# Side-chain chemistry at the interface between a minibinder and a putative ester cyclase

A surface that mixes nonpolar and charged groups poses a chemical problem: a binder must cover the hydrocarbon while compensating any charge it takes out of water. The putative ester cyclase of Sphingosinicella soli presents such a surface across its strands and the neighboring helices and loops. The binder examined here has 67 residues, with two helices joined by a long loop. All structures and binding outcomes below come from computation, and none has been measured.

Target sequence: MMDIQKANKAAFRAYLEAPIGDAAAIERYIHPDIILPPDIEGGVAGLKRLYDVYATQFEMSSAVTDLVAEDDLVMARVLTRGRHIGEYMGLPGTGRPFEVEEMLIARFVDGKQIEVWRVADRLSLFQQLGGRTEDLTHPA

Starting binder sequence: MKKIKRKGFIQFFLEIIKEAKSEVFFPASYAGVSEEEAERILENIEENSQLLKYLKKLIDIAIEKEK

In silico complex, binder last:
């Protein structure tokens, strides 16, 4: 008998550790009716566009360090490492290495993510890239 | 943060995350944003970093229970 929670954890790991914007991973693990955070408009197409932007800003990879499952939910702790290669938050590609921690929760239906929530340590990321918070209040 | 014993552990986390407004799935470019938008983005970044520190302590407990 398949353990659905174990399968959902494996699916979440496979998706989260796939190359950013990998179309096969999106097709396999993302439900076409996924509910995304409000700042991502246009469903799956909007998600793909966001990943395209990230690929211009960072060379990065992610590792799932912890997974917890409960009912149809999976929570993941993710460590993302990379280099800053293009414009991000007013900073040109600095070449700086970075390491950022994220926490994600997804609700699964039939092995696919139908709803996702995320928290990331973006202040730490910005500061690792040499950013100063006062520069954010005076945009160019 | 009350009533931890009413719901499952991930559902409790989820309720906390849902109250953290202005969640951004991944970092995006802020070039050309207004000063007001920049202030909201800064608040979101600071709130998310503090929320993550809090959530890290809670997830360690959940991971220990699965071992």
């Amino acid at each position: 008998m398949m353990d659905i929670q174990k399968a959902n954890k494996a699916a979440f790991r496979a998706y989260l550790e796939a190359p950013i914007g990998d179309a096969a991973a999106i097709e396999r693990y993302i439900h076409p009716d996924i509910i995304l955070p409000p700042d991502i408009e246009g469903g799956v197409a909007g998600l793909k566009r966001l990943y395209d932007v990230y690929a211009t800003q960072f060379e990065m990879s992610s590792a799932v360090t912890d997974l917890v499952a409960e009912d149809d939910l999976v929570m993941a702790r993710v460590l993302t490492r990379g280099r800053h290669i293009g414009e991000y938050m007013g900073l040109p590609g600095t070449g700086r290495p970075f390491e950022v921690e994220e926490m994600l929760i997804a609700r699964f239906v039939d092995g696919k993510q139908i709803e996702v929530w995320r928290v990331a340590d973006r202040l730490s990321l910005f500061q690792q890239l040499g950013g100063r918070t006062e520069d954010l209040t005076h945009p160019a | 943060m009350k009533k931890i014993k009413r719901k499952g552990f991930i559902q409790f986390f989820l309720e906390i995350i849902k109250e953290a407004k202005s969640e951004v799935f991944f970092p995006a470019s802020y070039a050309g944003v207004s000063e007001e938008e920049a202030e909201r983005i800064l608040e979101n970044i600071e709130e998310n970093s503090q929320l993550l520190k809090y959530l890290k302590k809670l997830i360690d407990i959940a991971i220990e229970k699965e071992k």

Mutations always refer to the binder. Each design is compared with the parent sequence, the best design up to that point, and replaces it only if predicted to bind better.

## The connecting loop and the second helix

Ala28Arg replaces a loop alanine that only grazes target Gln57. The variant seems, in the model, to bind about as strongly as the parent sequence. The arginine brushes target Gln57, Tyr88 and Met89, apparently finding no firm partner, and is not kept.

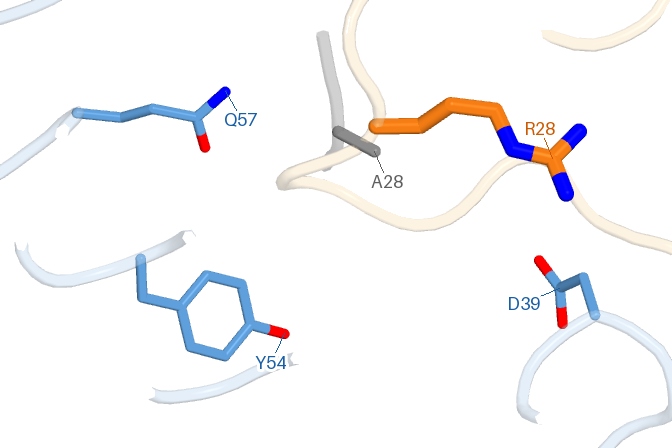
Ala28Arg, with the old side chain in gray, the new one in orange, and target Asp39, Tyr54 and Gln57 in blue. In every panel, a dashed line is a polar contact in that particular model; the discussion ignores those that don't recur across predictions.

Ile45Leu alters a second-helix residue that rests against target Met89, Arg122 and Leu123. If this mutation is made, binding is predicted to be better. Leucine touches the same residues, while binder Leu55 gains contact with target Val119. Moving the side-chain branch away from the backbone may suit both the helix and this patch. Leu45 is carried forward.

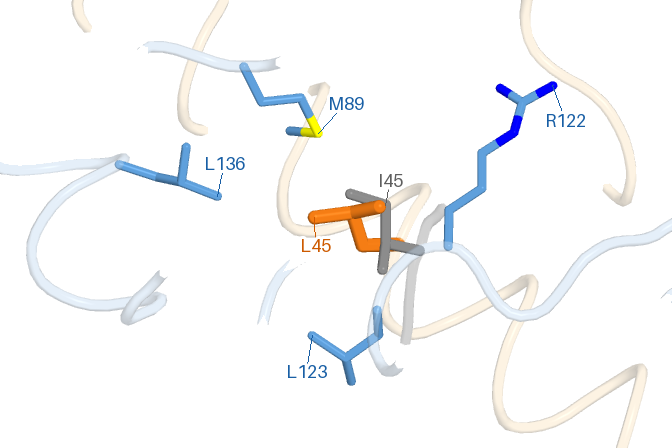
Ile45Leu with target Met89, Arg122, Leu123 and Leu136.

Asp60Glu lengthens a second-helix side chain that forms a salt bridge with target Arg77. Computed affinity turns out essentially unchanged. The glutamate makes only glancing contact with that arginine, which suggests that the bridge contributes little, as is common for ion pairs open to water. The parent sequence stands.

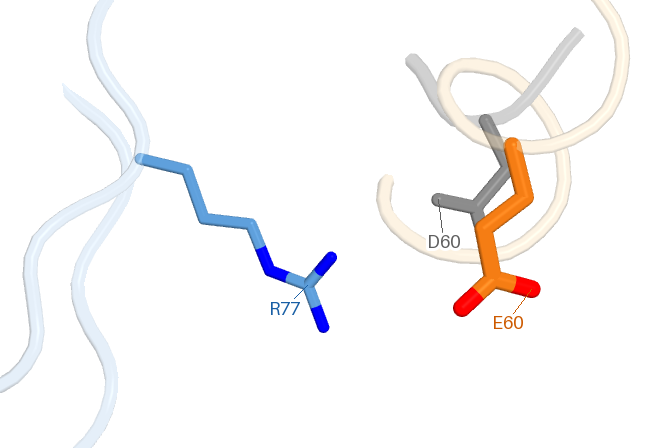
Asp60Glu with target Arg77.

Ile59Phe puts an aromatic ring where the second helix meets target Met75, Arg77 and Met103. With it in place, predicted binding rises. Phenylalanine preserves those contacts and extends to target Asp66 and Val68, so its broad face probably covers the strands more completely. Phe59 joins the parent sequence.

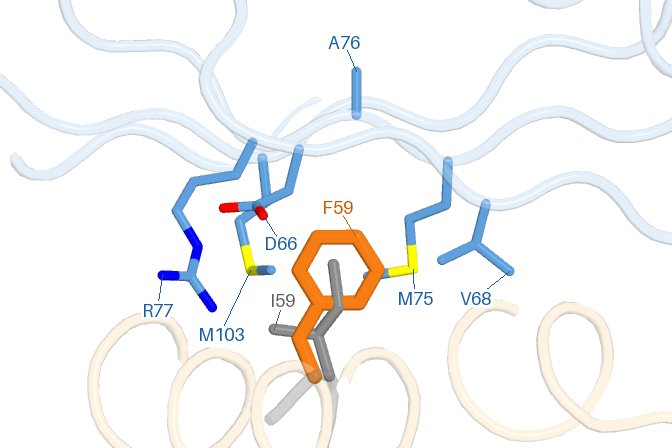
Ile59Phe with target Asp66, Val68, Met75, Ala76, Arg77 and Met103.

Lys21Gln removes the charge from a loop residue with no stable target contact. Introducing it leaves modelled affinity about the same. In this background glutamine also stays clear of the target, and the lysine is retained.

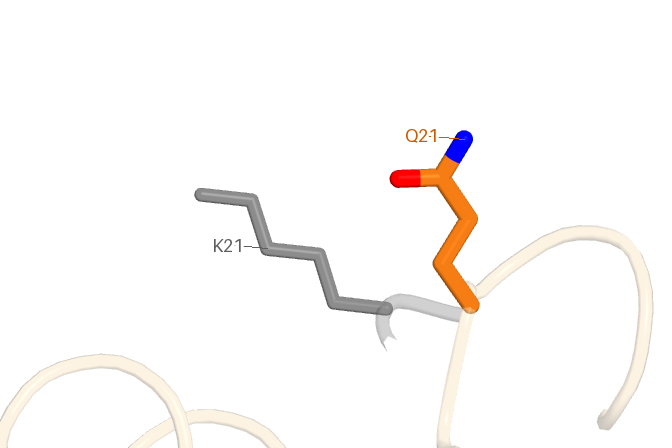
Lys21Gln, with no target residue near enough to be drawn.

## The first helix and the adjoining loop

The design Ile10Leu + Phe13Ala + Ser29Asn changes both the first helix and the loop. Binder Ile10 lies against a target strand patch that includes Val68, Glu70, Leu73 and Met75. Binder Phe13 also touches that methionine, and Ser29, in the binder loop, hydrogen-bonds to target Glu87. The prediction is a gain in binding. Leu10 and Ala13 keep their predecessors' partners, while Asn29 loses the hydrogen bond. Elsewhere, binder Ile17 reaches target Trp117, binder Phe25 meets target Leu50, and binder Val33 forms a backbone hydrogen bond with target Leu136. The benefit may come from this wider resettling, but no single mutation can be credited. All three are kept.

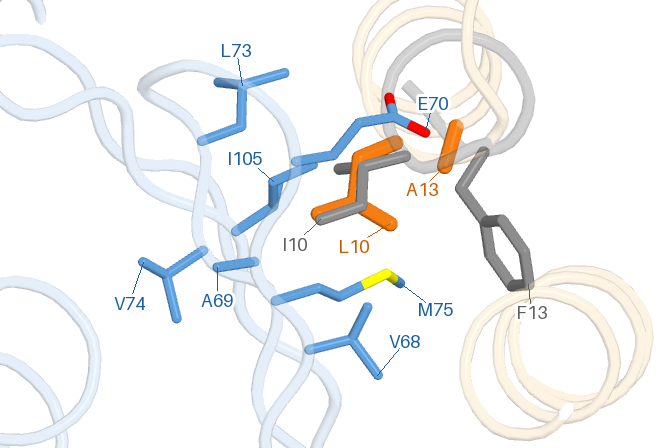
Ile10Leu and Phe13Ala with target Val68, Glu70, Leu73, Met75 and Ile105.

In Leu14Phe + Lys18Glu + Tyr30Gly, the original leucine contacts target Ile105 and Trp117, the lysine lies along that tryptophan and pairs with target Glu115, and the loop tyrosine covers target Met89 and Leu136. The model suggests that this variant binds far less strongly than the parent sequence. Binder Phe14 adds contacts, but Glu18 brings a like charge close to target Glu115, and Gly30 offers only a backbone hydrogen bond to target Glu87. Repulsion and the missing ring are both plausible causes. The design is discarded.

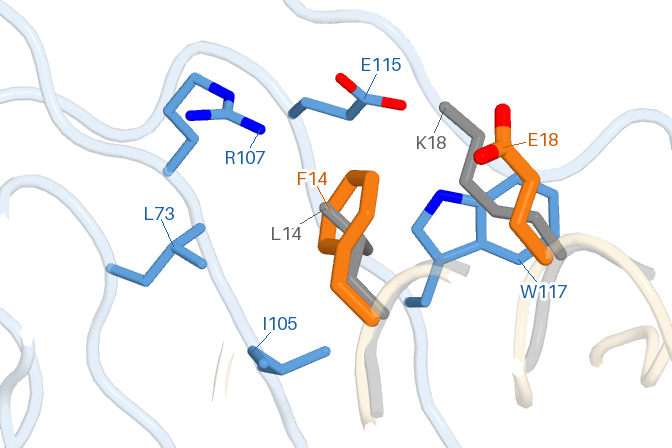
Leu14Phe and Lys18Glu with target Leu73, Ile105, Arg107, Glu115 and Trp117.

Leu10Glu places an acid where leucine touches the target patch around Val68, Glu70, Met75 and Ile105. If it is made, binding is expected to be comparable. Glutamate gives up target Val74, Met75 and Ile105 and approaches the negative Glu70, yet it hydrogen-bonds to the backbone of target Ala69. That bond may offset the losses. Leucine stays.

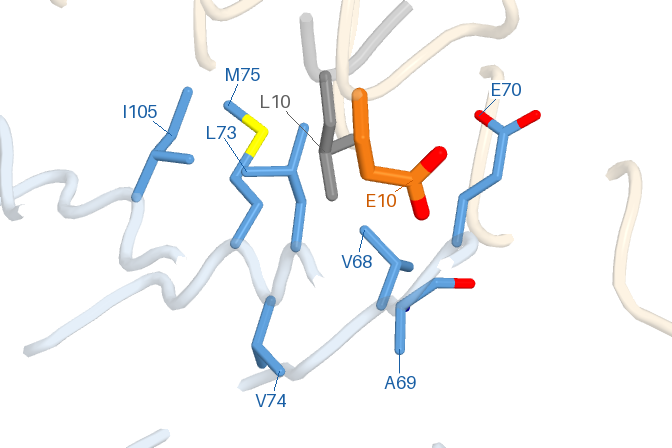
Leu10Glu with target Val68, Ala69, Glu70, Leu73 and Met75.

## The loop and second helix beside charged target residues

Val24Gln changes a loop residue that touches target Asp39 and hydrogen-bonds through its backbone to target Arg122. Predicted affinity turns out much the same. Glutamine merely skims that arginine, but binder Asn29 picks up hydrogen bonds to target Glu87 and Met89, so the loop appears to trade one attachment for another. The mutation is not adopted.

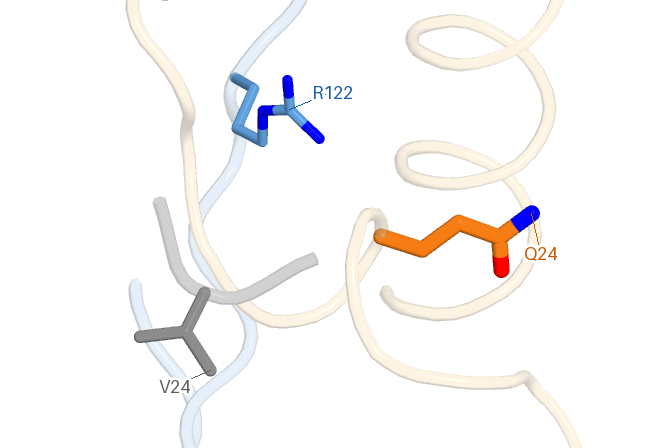
Val24Gln with target Arg122, the old binder superimposed on the new pose.

Ala28Leu + Gly32Glu + Leu45Asp replaces an alanine that grazes target Glu87, a loop glycine whose backbone bonds to target Leu136 and His138, and the leucine against target Met89, Arg122 and Leu123. With these in place, modelled binding falls steeply. Neither new loop residue holds a target contact, and binder Val33 lets go of target Leu136. Binder Asp45 forms a salt bridge with target Arg122 but loses the leucine's packing. The ion pair probably cannot repay the combined loss of nonpolar and backbone contacts, and the parent sequence is retained.

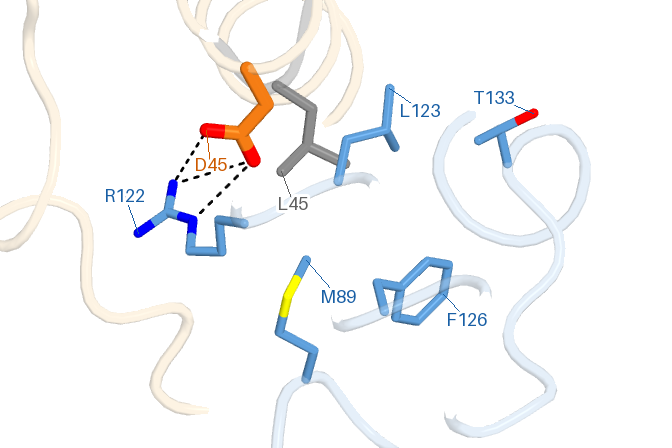
Leu45Asp with target Met89, Arg122, Leu123, Phe126 and Thr133.

Glu39Lys + Asp60Glu + Ile63Lys lies wholly in the second helix. Binder Glu39 has no lasting partner, Asp60 pairs with target Arg77, and binder Ile63 touches target Asp66 and Val68. Introducing the set increases predicted affinity. Binder Lys63 keeps the isoleucine's contacts and adds a salt bridge to target Asp66, while the other new residues make no steady contact. Lysine's hydrocarbon stem and charged tip plausibly suit a valine beside an aspartate, although a more positive binder overall could also help. All three mutations are carried forward.

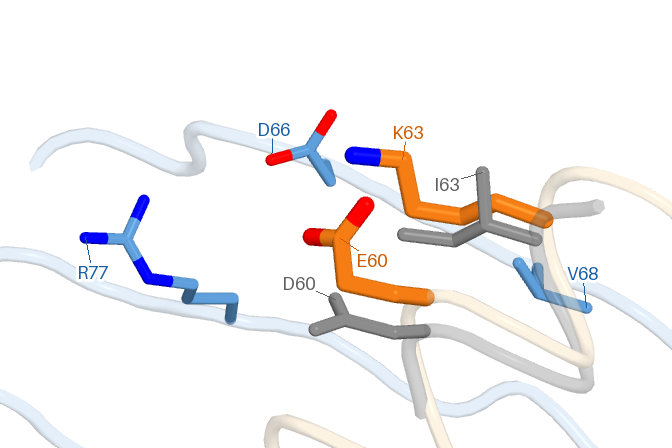
Ile63Lys and Asp60Glu with target Asp66, Val68 and Arg77.

## The loop and its flanking helices

Lys21Gln + Ala28Arg + Ile41Phe alters the loop lysine, still without a partner, the alanine near target Glu87, and a second-helix isoleucine that brushes target Met89 and Leu136. The computed result is a loss of binding. Binder Gln21 now touches target Trp117 and bonds to the backbone of target Arg118, while binder Ile17 loses target Leu104, Ile105 and Arg118. The new arginine remains peripheral, and the phenylalanine settles on target Met89. Disturbance of Ile17 may be responsible, though this design cannot separate the mutations. None is kept.

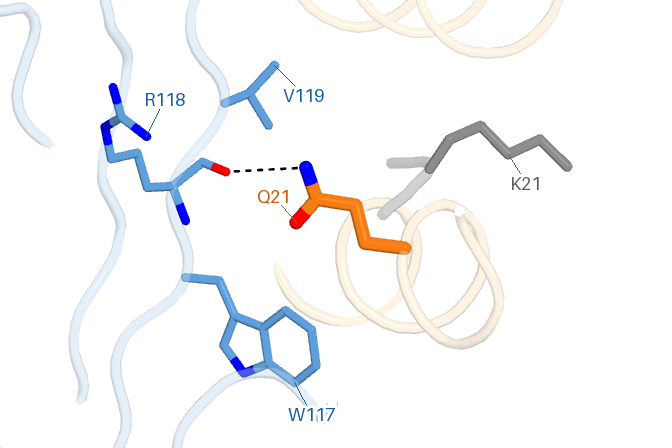
Lys21Gln with target Trp117, Arg118 and Val119.

In Ala20Val + Phe25Glu + Ala62Ile, the original loop alanine touches target Val119, the phenylalanine lies against target Leu50 and Tyr54, and the second-helix alanine meets target Val68. This variant appears, by prediction, to bind less strongly than the parent sequence. Binder Val20 and Glu25 both lack stable contacts, whereas Ile62 stays on target Val68. Lost nonpolar packing in the loop is the likeliest explanation, and the design is set aside.

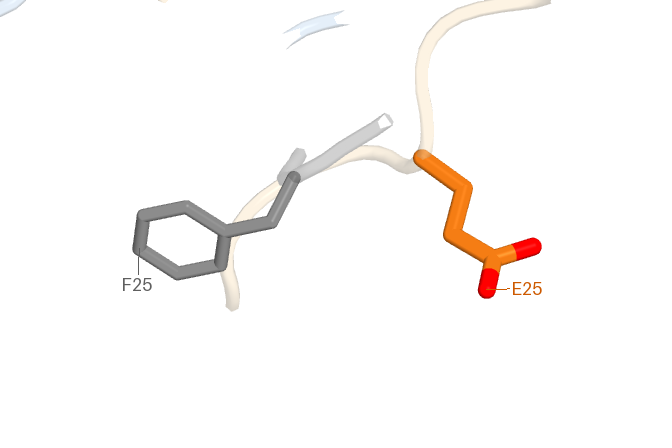
Phe25Glu, with the old binder superimposed on the new pose and no target residue near enough to be drawn.

Ala28Arg is next made alone in the current parent sequence, where the alanine lightly touches target Glu87. With this change, binding is expected to be comparable. Arginine likewise only grazes the glutamate and forms no salt bridge, so a nearby opposite charge seems insufficient. Alanine remains.

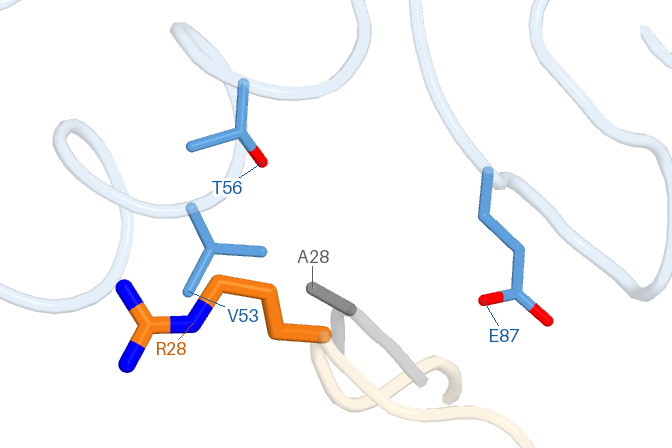
Ala28Arg with target Val53, Thr56 and Glu87.

Lys21Gln is also made alone, again replacing a lysine with no steady target contact. Modelled affinity turns out lower. Glutamine once more engages target Trp117 and the Arg118 backbone, and binder Ile17 once more loses target Leu104, Ile105 and Arg118. The mutation was neutral in the earlier background, where glutamine stayed off the target, which suggests that its new contacts come at the expense of more valuable packing. Lysine is retained.

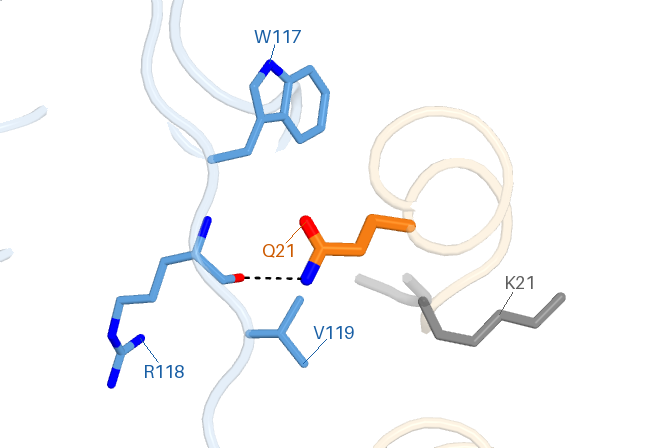
Lys21Gln beside target Trp117, Arg118 and Val119.

Ala62Ile enlarges the second-helix alanine that touches target Val68. With it in place, predicted binding stays level. Isoleucine finds no further partner and is not adopted. Its neutrality points to the loop mutations as the source of the loss in Ala20Val + Phe25Glu + Ala62Ile.

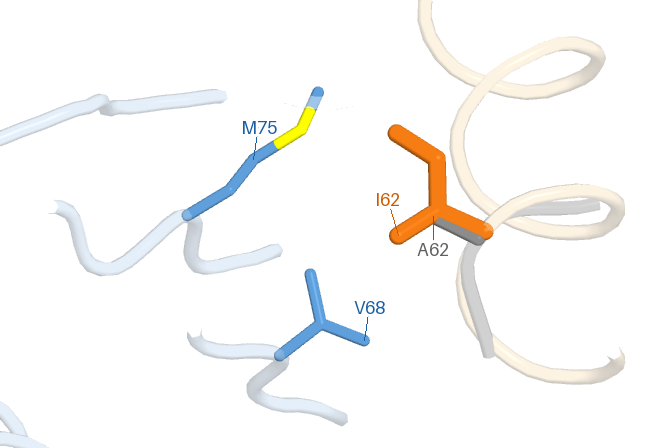
Ala62Ile with target Val68 and Met75.

Leu10Tyr + Phe26Val + Ala38Arg replaces the leucine on the target strands, a loop phenylalanine against target Met89 and Leu136, and a second-helix alanine that also touches target Leu136. Introducing these mutations greatly decreases computed affinity. Tyrosine loses target Ala69, Val74 and Met75, and both it and binder Phe9 lose their backbone hydrogen bonds to target Glu70. Valine scarcely reaches target Met89. The arginine bonds to the backbone of target Asp135 and His138, apparently without making up for these losses. The design is discarded.

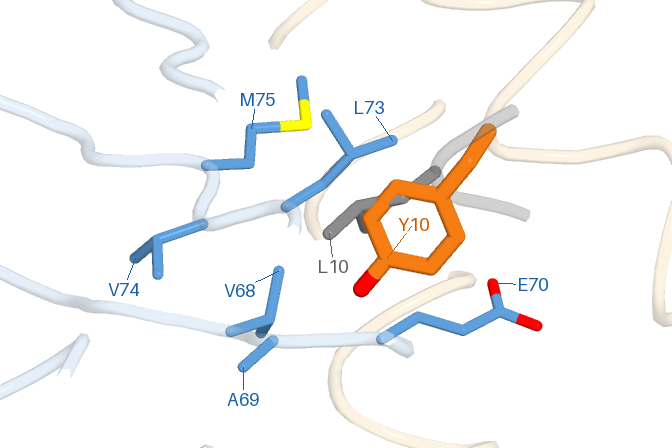
Leu10Tyr with target Val68, Ala69, Glu70, Leu73, Val74 and Met75.

## The interface as a whole

The best design is Ile10Leu + Phe13Ala + Ser29Asn + Glu39Lys + Ile45Leu + Ile59Phe + Asp60Glu + Ile63Lys, which is predicted to bind far better than the starting design, with a confidently modelled interface.

Final binder sequence: MKKIKRKGFLQFALEIIKEAKSEVFFPANYAGVSEEEAKRILENLEENSQLLKYLKKLFEIAKEKEK

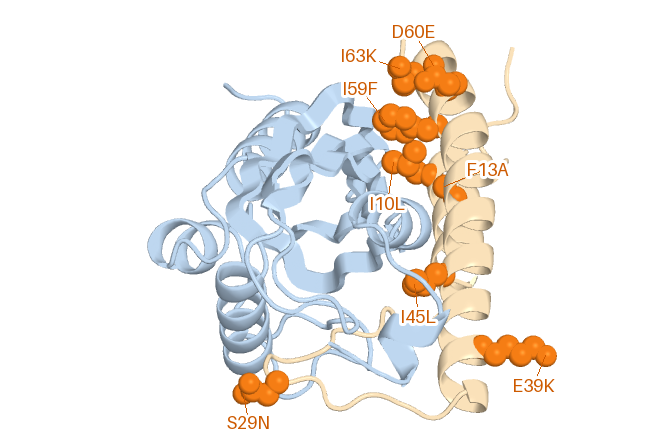
The final complex, with the target in pale blue, the binder in pale orange, and side chains that differ from the start as orange spheres.

The predictions favor nonpolar coverage by both helices and the loop. The clearest evidence, from single mutations, supports leucine at binder position 45 against target Met89 and Leu123, and phenylalanine at position 59 across target Val68, Met75 and Met103. Binder Leu14, Ile17 and Leu52 extend this coverage around target Ile105, Trp117 and Val119. Combined mutations suggest, less directly, keeping aromatic residues at binder positions 25, 26 and 30, glycine at 32, and lysine at 63 beside target Asp66. Binder position 10 accepts leucine or glutamate, both of which preserve its backbone bond to target Glu70, and positions 24, 28, 60 and 62 tolerate the single substitutions tried.

The predictions disfavor designs that strip rings from the loop, place acids at binder positions 18, 25 or 45, or put tyrosine at position 10, although each of these was seen only alongside other mutations. They also favor keeping lysine over glutamine at binder position 21, where a new hydrogen bond appears not to be worth the packing lost at Ile17.